# Tuning a nanobody against a peptidase A2 domain

The binder in this study covers a mixed surface on a peptidase A2 domain-containing protein from the Parcubacteria group. It lies across strands with exposed hydrophobic side chains, a short polar helix, and loops bearing aspartates and asparagines. The binder is a nanobody, and it reaches this surface with both its framework and its three variable loops, CDR1, CDR2 and CDR3.

Target sequence: MKFQYWTASGVLDTRGKMVKRPMLEVEFVDKDGIKTNAVGLIDSGADTTMLNIQYADSLGIKLDEKNTRNILGVGNGTVRVYVSRFRFKIKRMEGGEIEVPAWYVDSNNVDILLGQEVFFELFKIKFEKDHGVFELSQVKK

Starting nanobody: QVQLQESGGGLVQPGGSLRLSCAASGSMRPSAAFGWYRQPPGKQREWVATITVGHQLLYADSVKGRFAISRDNAKNTVYLQMNDLKPEDTAVYYCNAILTTGNSWGQGTQVTVSS

Folding the sequences together gives this model.
């Protein structure tokens, strides 16, 4: 199934063109039972799916202070993440709920990154940025 | 802790427009994700629109192209511009920070679309 690249508003590349990213719209059910949408960057450079820590509350996930990691951040420091899971459906794509391991991080620069662990094993992913699209195909058993 | 208050609802004819406001009292992070929801008469509350941490705008299919979510950080306020209103848009509209459980739902603001 083909999906459009999303324009990153207010962000220009070195040629002065607006940046476009391969963003995937997903659906989850929040802690109150309300179906809600979010969007995740398909990030082949991320080992593990990462979410802003603010999503844990909406998802009804109780973050455990005993289940944390320190990972390398940009620059000279590390950032603390909480280890948990993320369950979602891909909007406009048939199939059930997907569950991936996830890191929850308190950062103003992270919303949702869909990383290598599990997610990239479920789909063949074809990026056609010259046509402004990417394609997900379910991996056959 | 953030307290949110909805306003701007009213009675409007089909095809009309309204702008809803959600004023935050207290500290609201500029990057916080924020959502509009609605509850039509006799139906369950449903999601309408989101502005994400990454400043992406998301809409339910039923309102896409007619509604616009925006944020004014200087006023600590989130807006929902509703254009081309239809009778099925009749509902109590609620705002909520998608990413916090500390807030209960507010009173909401009534929107009624009727000829």
């Amino acid at each position: 199934m083909k999906f459009q690249y999303w324009t990153a508003s207010g962000v220009l590349d070195t040629r002065g063109k607006m940046v476009k990213r391969p963003m995937l719209e997903v659906e989850f059910v929040d802690k109150d039972g309300i179906k809600t949408n979010a969007v995740g960057l398909i990030d082949s450079g991320a080992d593990t799916t990462m979410l802003n820590i603010q999503y844990a509350d909406s998802l009804g996930i109780k973050l455990d202070e005993k289940n944390t990691r320190n990972i390398l951040g940009v620059g000279n420091g590390t950032v603390r993440v909480y280890v948990s899971r993320f369950r979602f459906k891909i909007k406009r794509m048939e199939g059930g709920e997907i569950e991936v391991p996830a890191w929850y991080v308190d950062s103003n620069n992270v919303d949702i990154l869909l990383g290598q662990e599990v997610f990239f094993e479920l789909f063949k992913i074809k990026f056609e940025k010259d046509h402004g699209v990417f394609e997900l195909s379910q991996v056959k058993k | 802790q953030v307290q949110l208050q909805e306003s701007g609802g009213g009675l409007v004819q089909p095809g009309g427009s309204l702008r809803l406001s959600c004023a935050a009292s207290g500290s609201m992070r500029p990057s916080a994700a924020f959502g509009w929801y609605r509850q039509p008469p006799g139906k369950q509350r449903e999601w309408v629109a989101t502005i994400t941490v990454g400043h992406q705008l998301l809409y339910a299919d039923s309102v896409k192209g007619r509604f616009a979510i925006s944020r004014d950080n200087a006023k600590n306020t989130v807006y929902l511009q509703m254009n081309d209103l239809k009778p099925e848009d009749t509902a109590v509209y609620y705002c909520n920070a998608i990413l916090t459980t500390g807030n209960s739902w507010g009173q909401g603001t009534q929107v009624t679309v009727s000829s």

All structures and binding effects here come from computation, not measurement. Residues are numbered sequentially along each chain, with no antibody numbering scheme. Each design is built from and compared with the current lead, initially the starting nanobody, and every substitution is in the binder.

## 1. Positions 52 and 101

Q: What happens with alanine in place of Thr52 in CDR2 and isoleucine in place of Thr101 in CDR3?

A: Predicted binding is much weaker, and no reliable pose emerges. In the lead, Thr52 only grazes the target, while Thr101 rests against target Asp57 and makes a backbone hydrogen bond with it. Both substitutions remove a hydroxyl near an aspartate, but their effects cannot be separated.

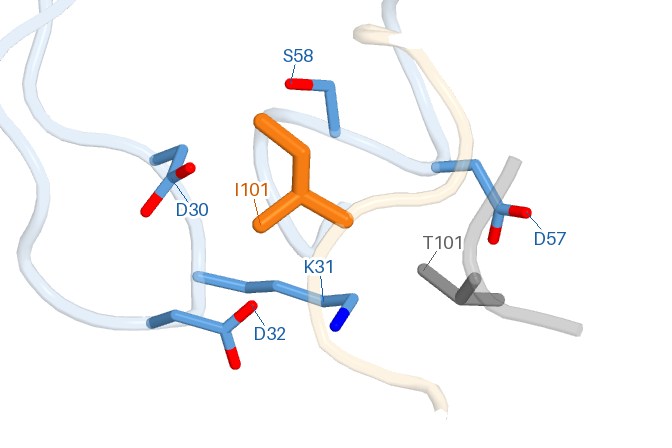
Isoleucine in place of Thr101, overlaid on the lead's pose near target Lys31, Asp57 and Ser58, with the old side chain gray, the new one orange and the target's residues blue. Dashes in these pictures mark polar contacts in a single prediction; the text goes by what most predictions agree on, which may be fewer bonds.

## 2. Position 59

Q: How does tryptophan fare in place of Tyr59 in CDR2?

A: The modelled interaction gets weaker. Tyrosine brushes target Lys91, and the larger ring adds only glancing contact with target Glu25 and Asn37. The contacts do not explain the decline.

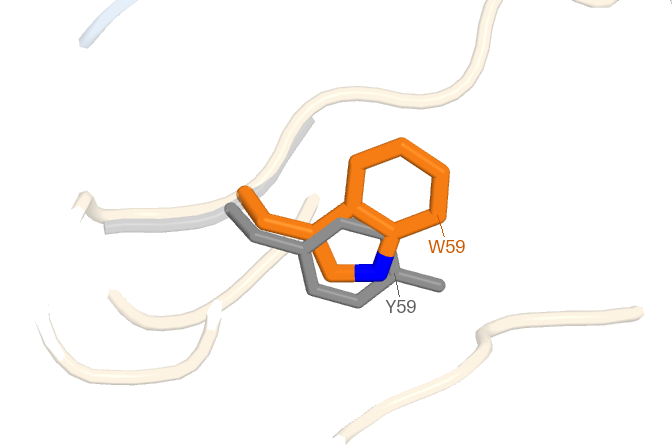
Tryptophan in place of Tyr59, with no target residue close enough to draw.

## 3. Positions 59 and 99

Q: What about proline in place of Tyr59, with phenylalanine in place of Leu99 in CDR3?

A: The pair is computed to be strongly unfavorable, leaving the binder's placement uncertain. Leu99 lies against target Gln54 in the lead. A rigid ring may fit poorly there, or proline may distort the backbone at 59.

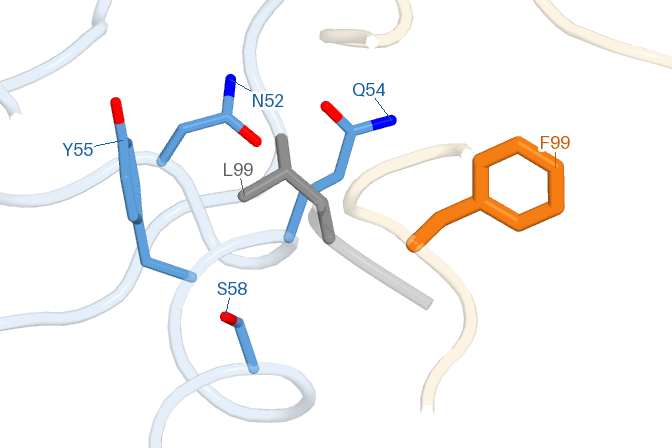
Phenylalanine in place of Leu99, overlaid on the lead's pose near target Asn52, Gln54, Tyr55 and Ser58.

## 4. Position 32

Q: What does proline do in place of Ala32 in CDR1?

A: Predicted binding is weaker. Alanine sits at the edge of target Gln54, whereas proline presses against target Asn52 and Asp111. The binder's neighboring Ser31 loses its hydrogen bond and packing with target Asn108, suggesting that proline reshapes the loop at a cost.

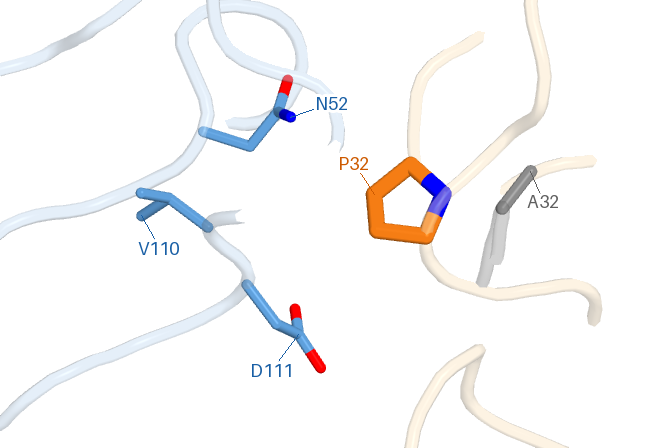
Proline in place of Ala32, with target Asn52, Val110 and Asp111.

## 5. Positions 31 and 101

Q: What follows from alanine in place of Ser31 in CDR1 and valine in place of Thr101?

A: The modelled interaction gets much weaker, with no dependable pose. Alanine lacks the hydroxyl that probably bonds Ser31 to target Asn108. Valine keeps threonine's shape but puts a nonpolar group beside target Asp57. Either could be responsible.

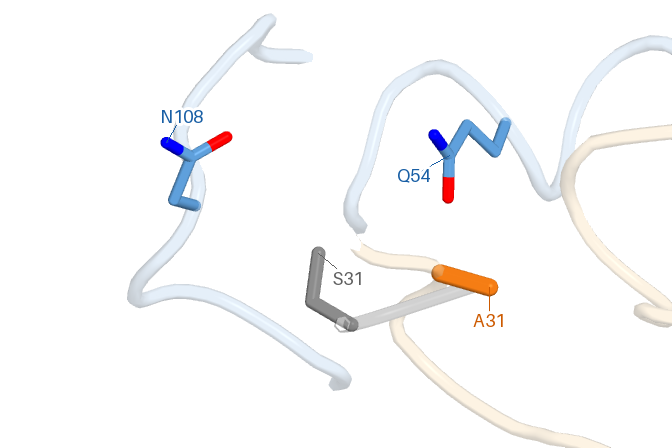
Alanine in place of Ser31, with target Gln54 and Asn108.

## 6. Positions 32 and 100

Q: How does the binder respond to serine in place of Ala32 and arginine in place of Thr100 in CDR3?

A: Predicted binding is much stronger, and this design becomes the current lead. Where threonine only skims target Asp57, the long, positive arginine lies against target Ile53 and forms a salt bridge with target Glu65. Serine, like alanine, hardly meets target Gln54. Elsewhere, binder Thr52 gains a hydrogen bond to target Asp111, while binder Leu99 loses its packing on Gln54. Arginine makes the more visible difference, but the gain belongs to the pair.

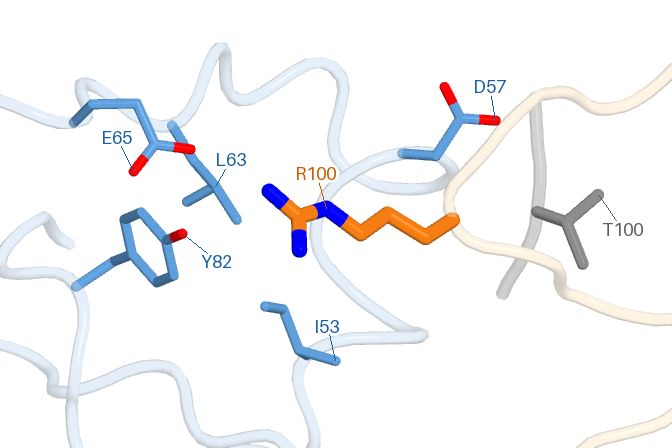
Arginine in place of Thr100, with target Ile53, Asp57 and Glu65.

## 7. Positions 52 and 103

Q: What is the effect of alanine in place of Thr52 plus isoleucine in place of Asn103 in CDR3?

A: This combination is computed to be highly unfavorable and yields no trustworthy pose. Alanine cannot supply threonine's side-chain hydrogen bond to target Asp111. Asn103 sits loosely by target Lys31, Asp57 and Ser58, polar surroundings that may suit isoleucine poorly.

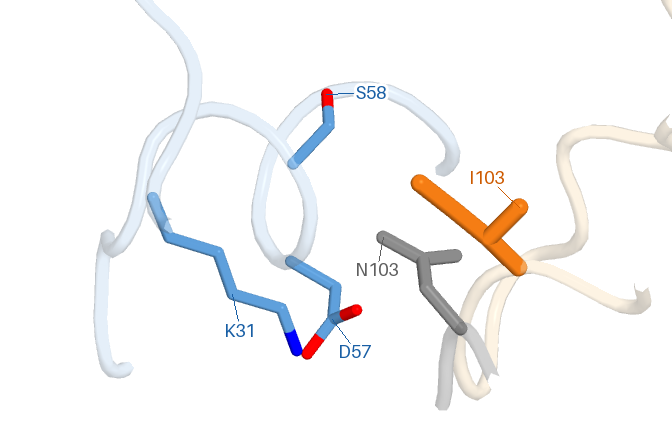
Isoleucine in place of Asn103, with target Lys31, Asp57 and Ser58.

## 8. Positions 29 and 100

Q: What happens with asparagine in place of Arg29 in CDR1 and leucine in place of Arg100?

A: The modelled interaction weakens. Arg29 has a salt bridge to target Asp106 and a hydrogen bond to target Asn108, but the shorter asparagine merely grazes Asn108. Leucine keeps neither of Arg100's partners, and binder Ser31 also loses its bond to Asn108. Removing two positive charges near acidic residues is a plausible cause.

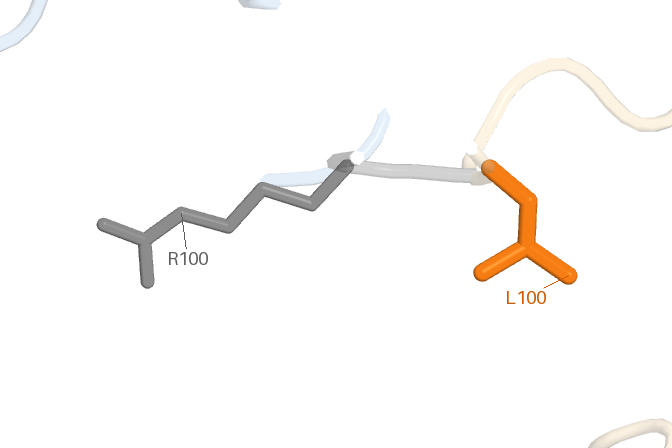
Leucine in place of Arg100, with no target residue close enough to draw.

## 9. Position 52

Q: How does isoleucine fare in place of Thr52?

A: Predicted binding is far weaker, and the pose becomes uncertain. Isoleucine is branched like threonine, but it is larger and cannot hydrogen-bond to target Asp111 through its side chain. This single substitution suggests that the site favors something small and polar.

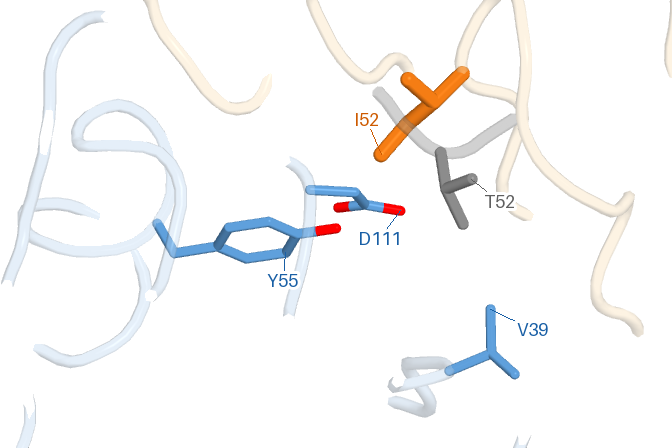
Isoleucine in place of Thr52, overlaid on the lead's pose near target Val39, Tyr55 and Asp111.

## 10. Position 100

Q: What does isoleucine do in place of Arg100?

A: The substitution is computed to be unfavorable. The contacts with target Ile53 and Glu65 give way to a faint touch on target Asp57. Arginine's reach or charge therefore appears to contribute something that neither isoleucine nor leucine provides.

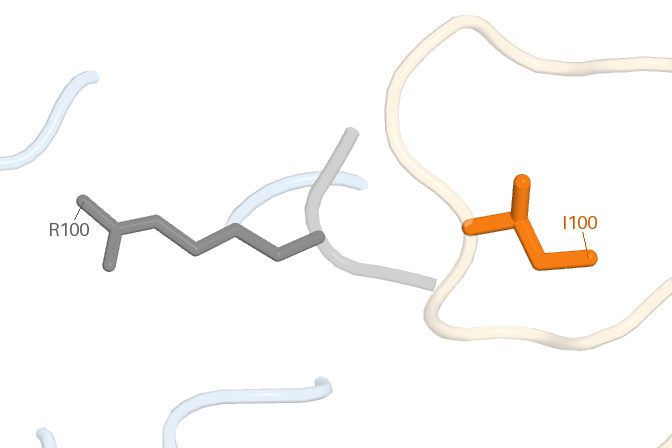
Isoleucine in place of Arg100, with no target residue close enough to draw.

## 11. Position 29

Q: What about lysine in place of Arg29?

A: Predicted binding is essentially unchanged, and the current lead stays. Lysine keeps the positive charge but holds no lasting contact with target Asp106 or Asn108. Binder Arg100 also loses its bridge to target Glu65. These particular bridges seem dispensable, so overall charge may matter more than exact pairing.

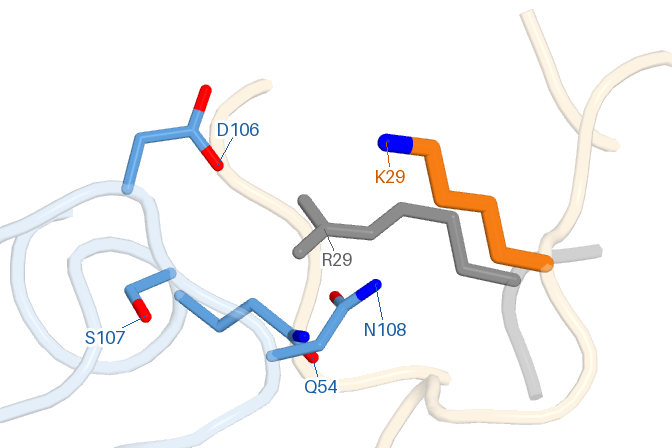
Lysine in place of Arg29, with target Gln54, Asp106 and Asn108.

## 12. Positions 32 and 99

Q: What comes of glutamate in place of Ser32 and arginine in place of Leu99?

A: The modelled interaction gets stronger, and both substitutions carry forward. Leucine only brushes target Asp57 in the lead, whereas arginine settles against target Gln54. Glutamate stays as peripheral as serine. Binder Ser31 gains a backbone hydrogen bond with Gln54, and binder Arg100 leaves target Ile53 and Glu65 for a salt bridge to target Asp30 and a backbone bond with target Lys31. The loops appear to rearrange, and neither substitution can be credited alone.

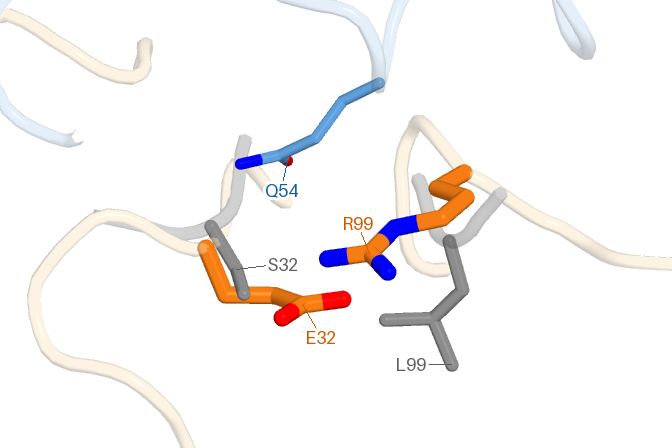
Arginine in place of Leu99 and glutamate in place of Ser32, with target Gln54.

## 13. Positions 32 and 54

Q: How does the binder fare with alanine in place of Glu32 and serine in place of Gly54 in CDR2?

A: Predicted binding weakens sharply. Position 32 remains marginal, but serine loses glycine's backbone hydrogen bond with target Asp111. Binder Val53 picks up a backbone bond with that aspartate, while binder Thr52 loses its bond to it and binder Ser31 loses its bond to target Gln54. Glycine may allow a turn that serine strains, though losing glutamate could also matter.

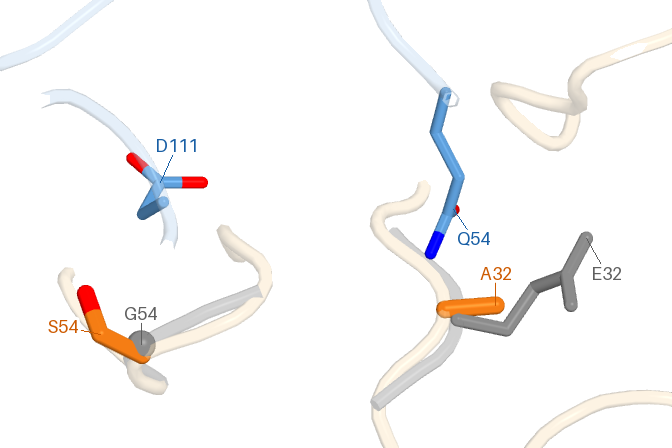
Serine in place of Gly54 and alanine in place of Glu32, with target Gln54 and Asp111.

## 14. Position 52

Q: What is the effect of arginine in place of Thr52?

A: It is computed to be strongly unfavorable. Arginine trades threonine's hydrogen bond to target Asp111 for a salt bridge, and adds hydrogen bonds to target Gln54 and Tyr55. However, binder Val53 lifts off target Asn52 and Asp111, and binder Gln56 loses its bond to the backbone of target Thr7. The bulky side chain probably makes its contacts by displacing the rest of CDR2.

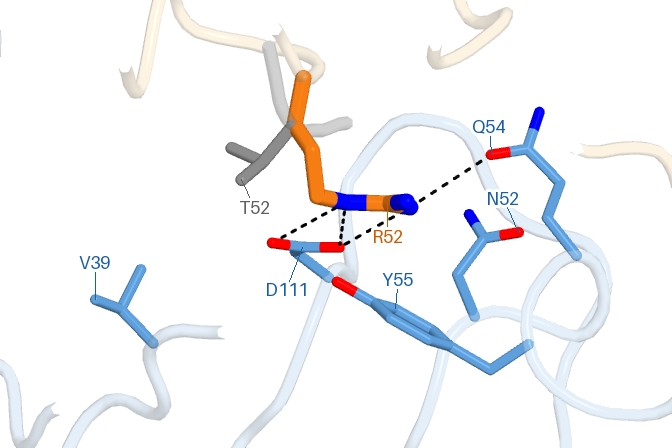
Arginine in place of Thr52, with target Gln54, Tyr55 and Asp111.

## 15. Position 98

Q: What happens with arginine in place of Ile98 in CDR3?

A: Predicted binding is stronger, and this design becomes the current lead. Arginine lies against target Tyr55 as isoleucine does, adding a positive charge, which aromatic rings often accommodate well. Binder Asn103 gains a backbone hydrogen bond with target Asp57 and a hydrogen bond to target Ser58. Binder Arg100 moves from target Asp30 to target Asp106, whose bridge to binder Arg29 disappears, and binder Arg99 leaves target Gln54. The benefit may come from repositioning CDR3.

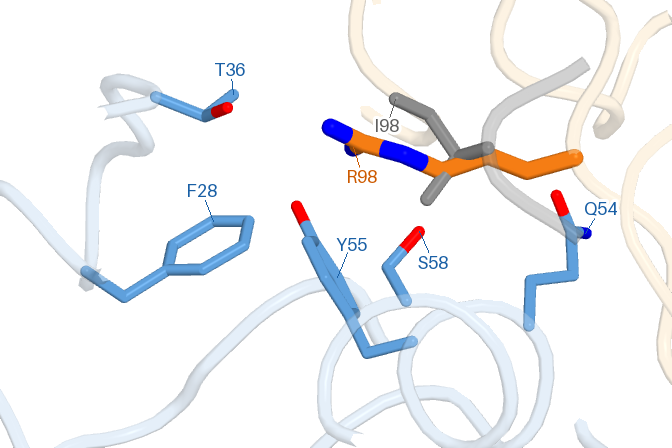
Arginine in place of Ile98, with target Phe28, Gln54, Tyr55 and Ser58.

## The final design

Design 15 is the best overall, with a confidently modelled interface and much stronger predicted binding than the start. It carries Glu32, Arg98, Arg99 and Arg100.

Final nanobody: QVQLQESGGGLVQPGGSLRLSCAASGSMRPSEAFGWYRQPPGKQREWVATITVGHQLLYADSVKGRFAISRDNAKNTVYLQMNDLKPEDTAVYYCNARRRTGNSWGQGTQVTVSS

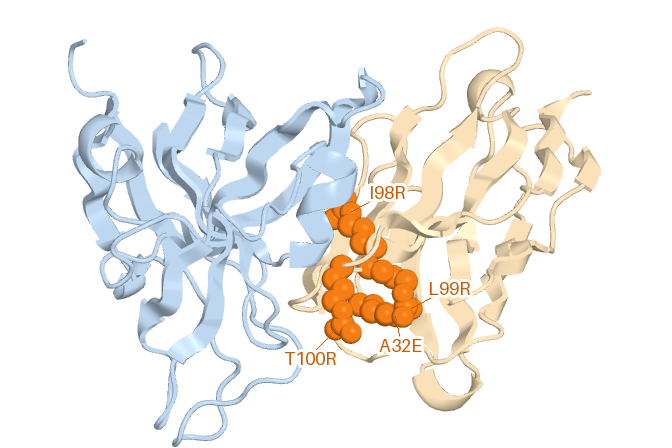
The final complex, with the target pale blue, the binder pale orange and the side chains that differ from the start as orange spheres.

## What this target wants

The predictions favor a small hydrogen-bonding residue at binder position 52, facing target Asp111, with threonine preferred over both isoleucine and arginine. They also favor a positively charged CDR3, with Arg98 against target Tyr55 and Arg100 within reach of an acidic partner, though that partner varies. Evidence from paired substitutions more tentatively supports Ser31 by target Asn108, Gly54, Arg99, and polar Thr101 and Asn103 near target Asp57.

Several binder residues support the modelled interface but are never varied. Tyr37 and Arg45 cover target Ile34, Trp47 meets target Thr36 and Asn37, and Asp61 pairs with target Lys91. Val53 lies against target Asn52, while Gln56 and Leu58 cover target Trp6 and Val39.

The predictions disfavor bulk at 52, proline at 32, tryptophan at 59 and hydrophobic replacements for Arg100. They also suggest judging each new contact by what it costs the neighboring residues.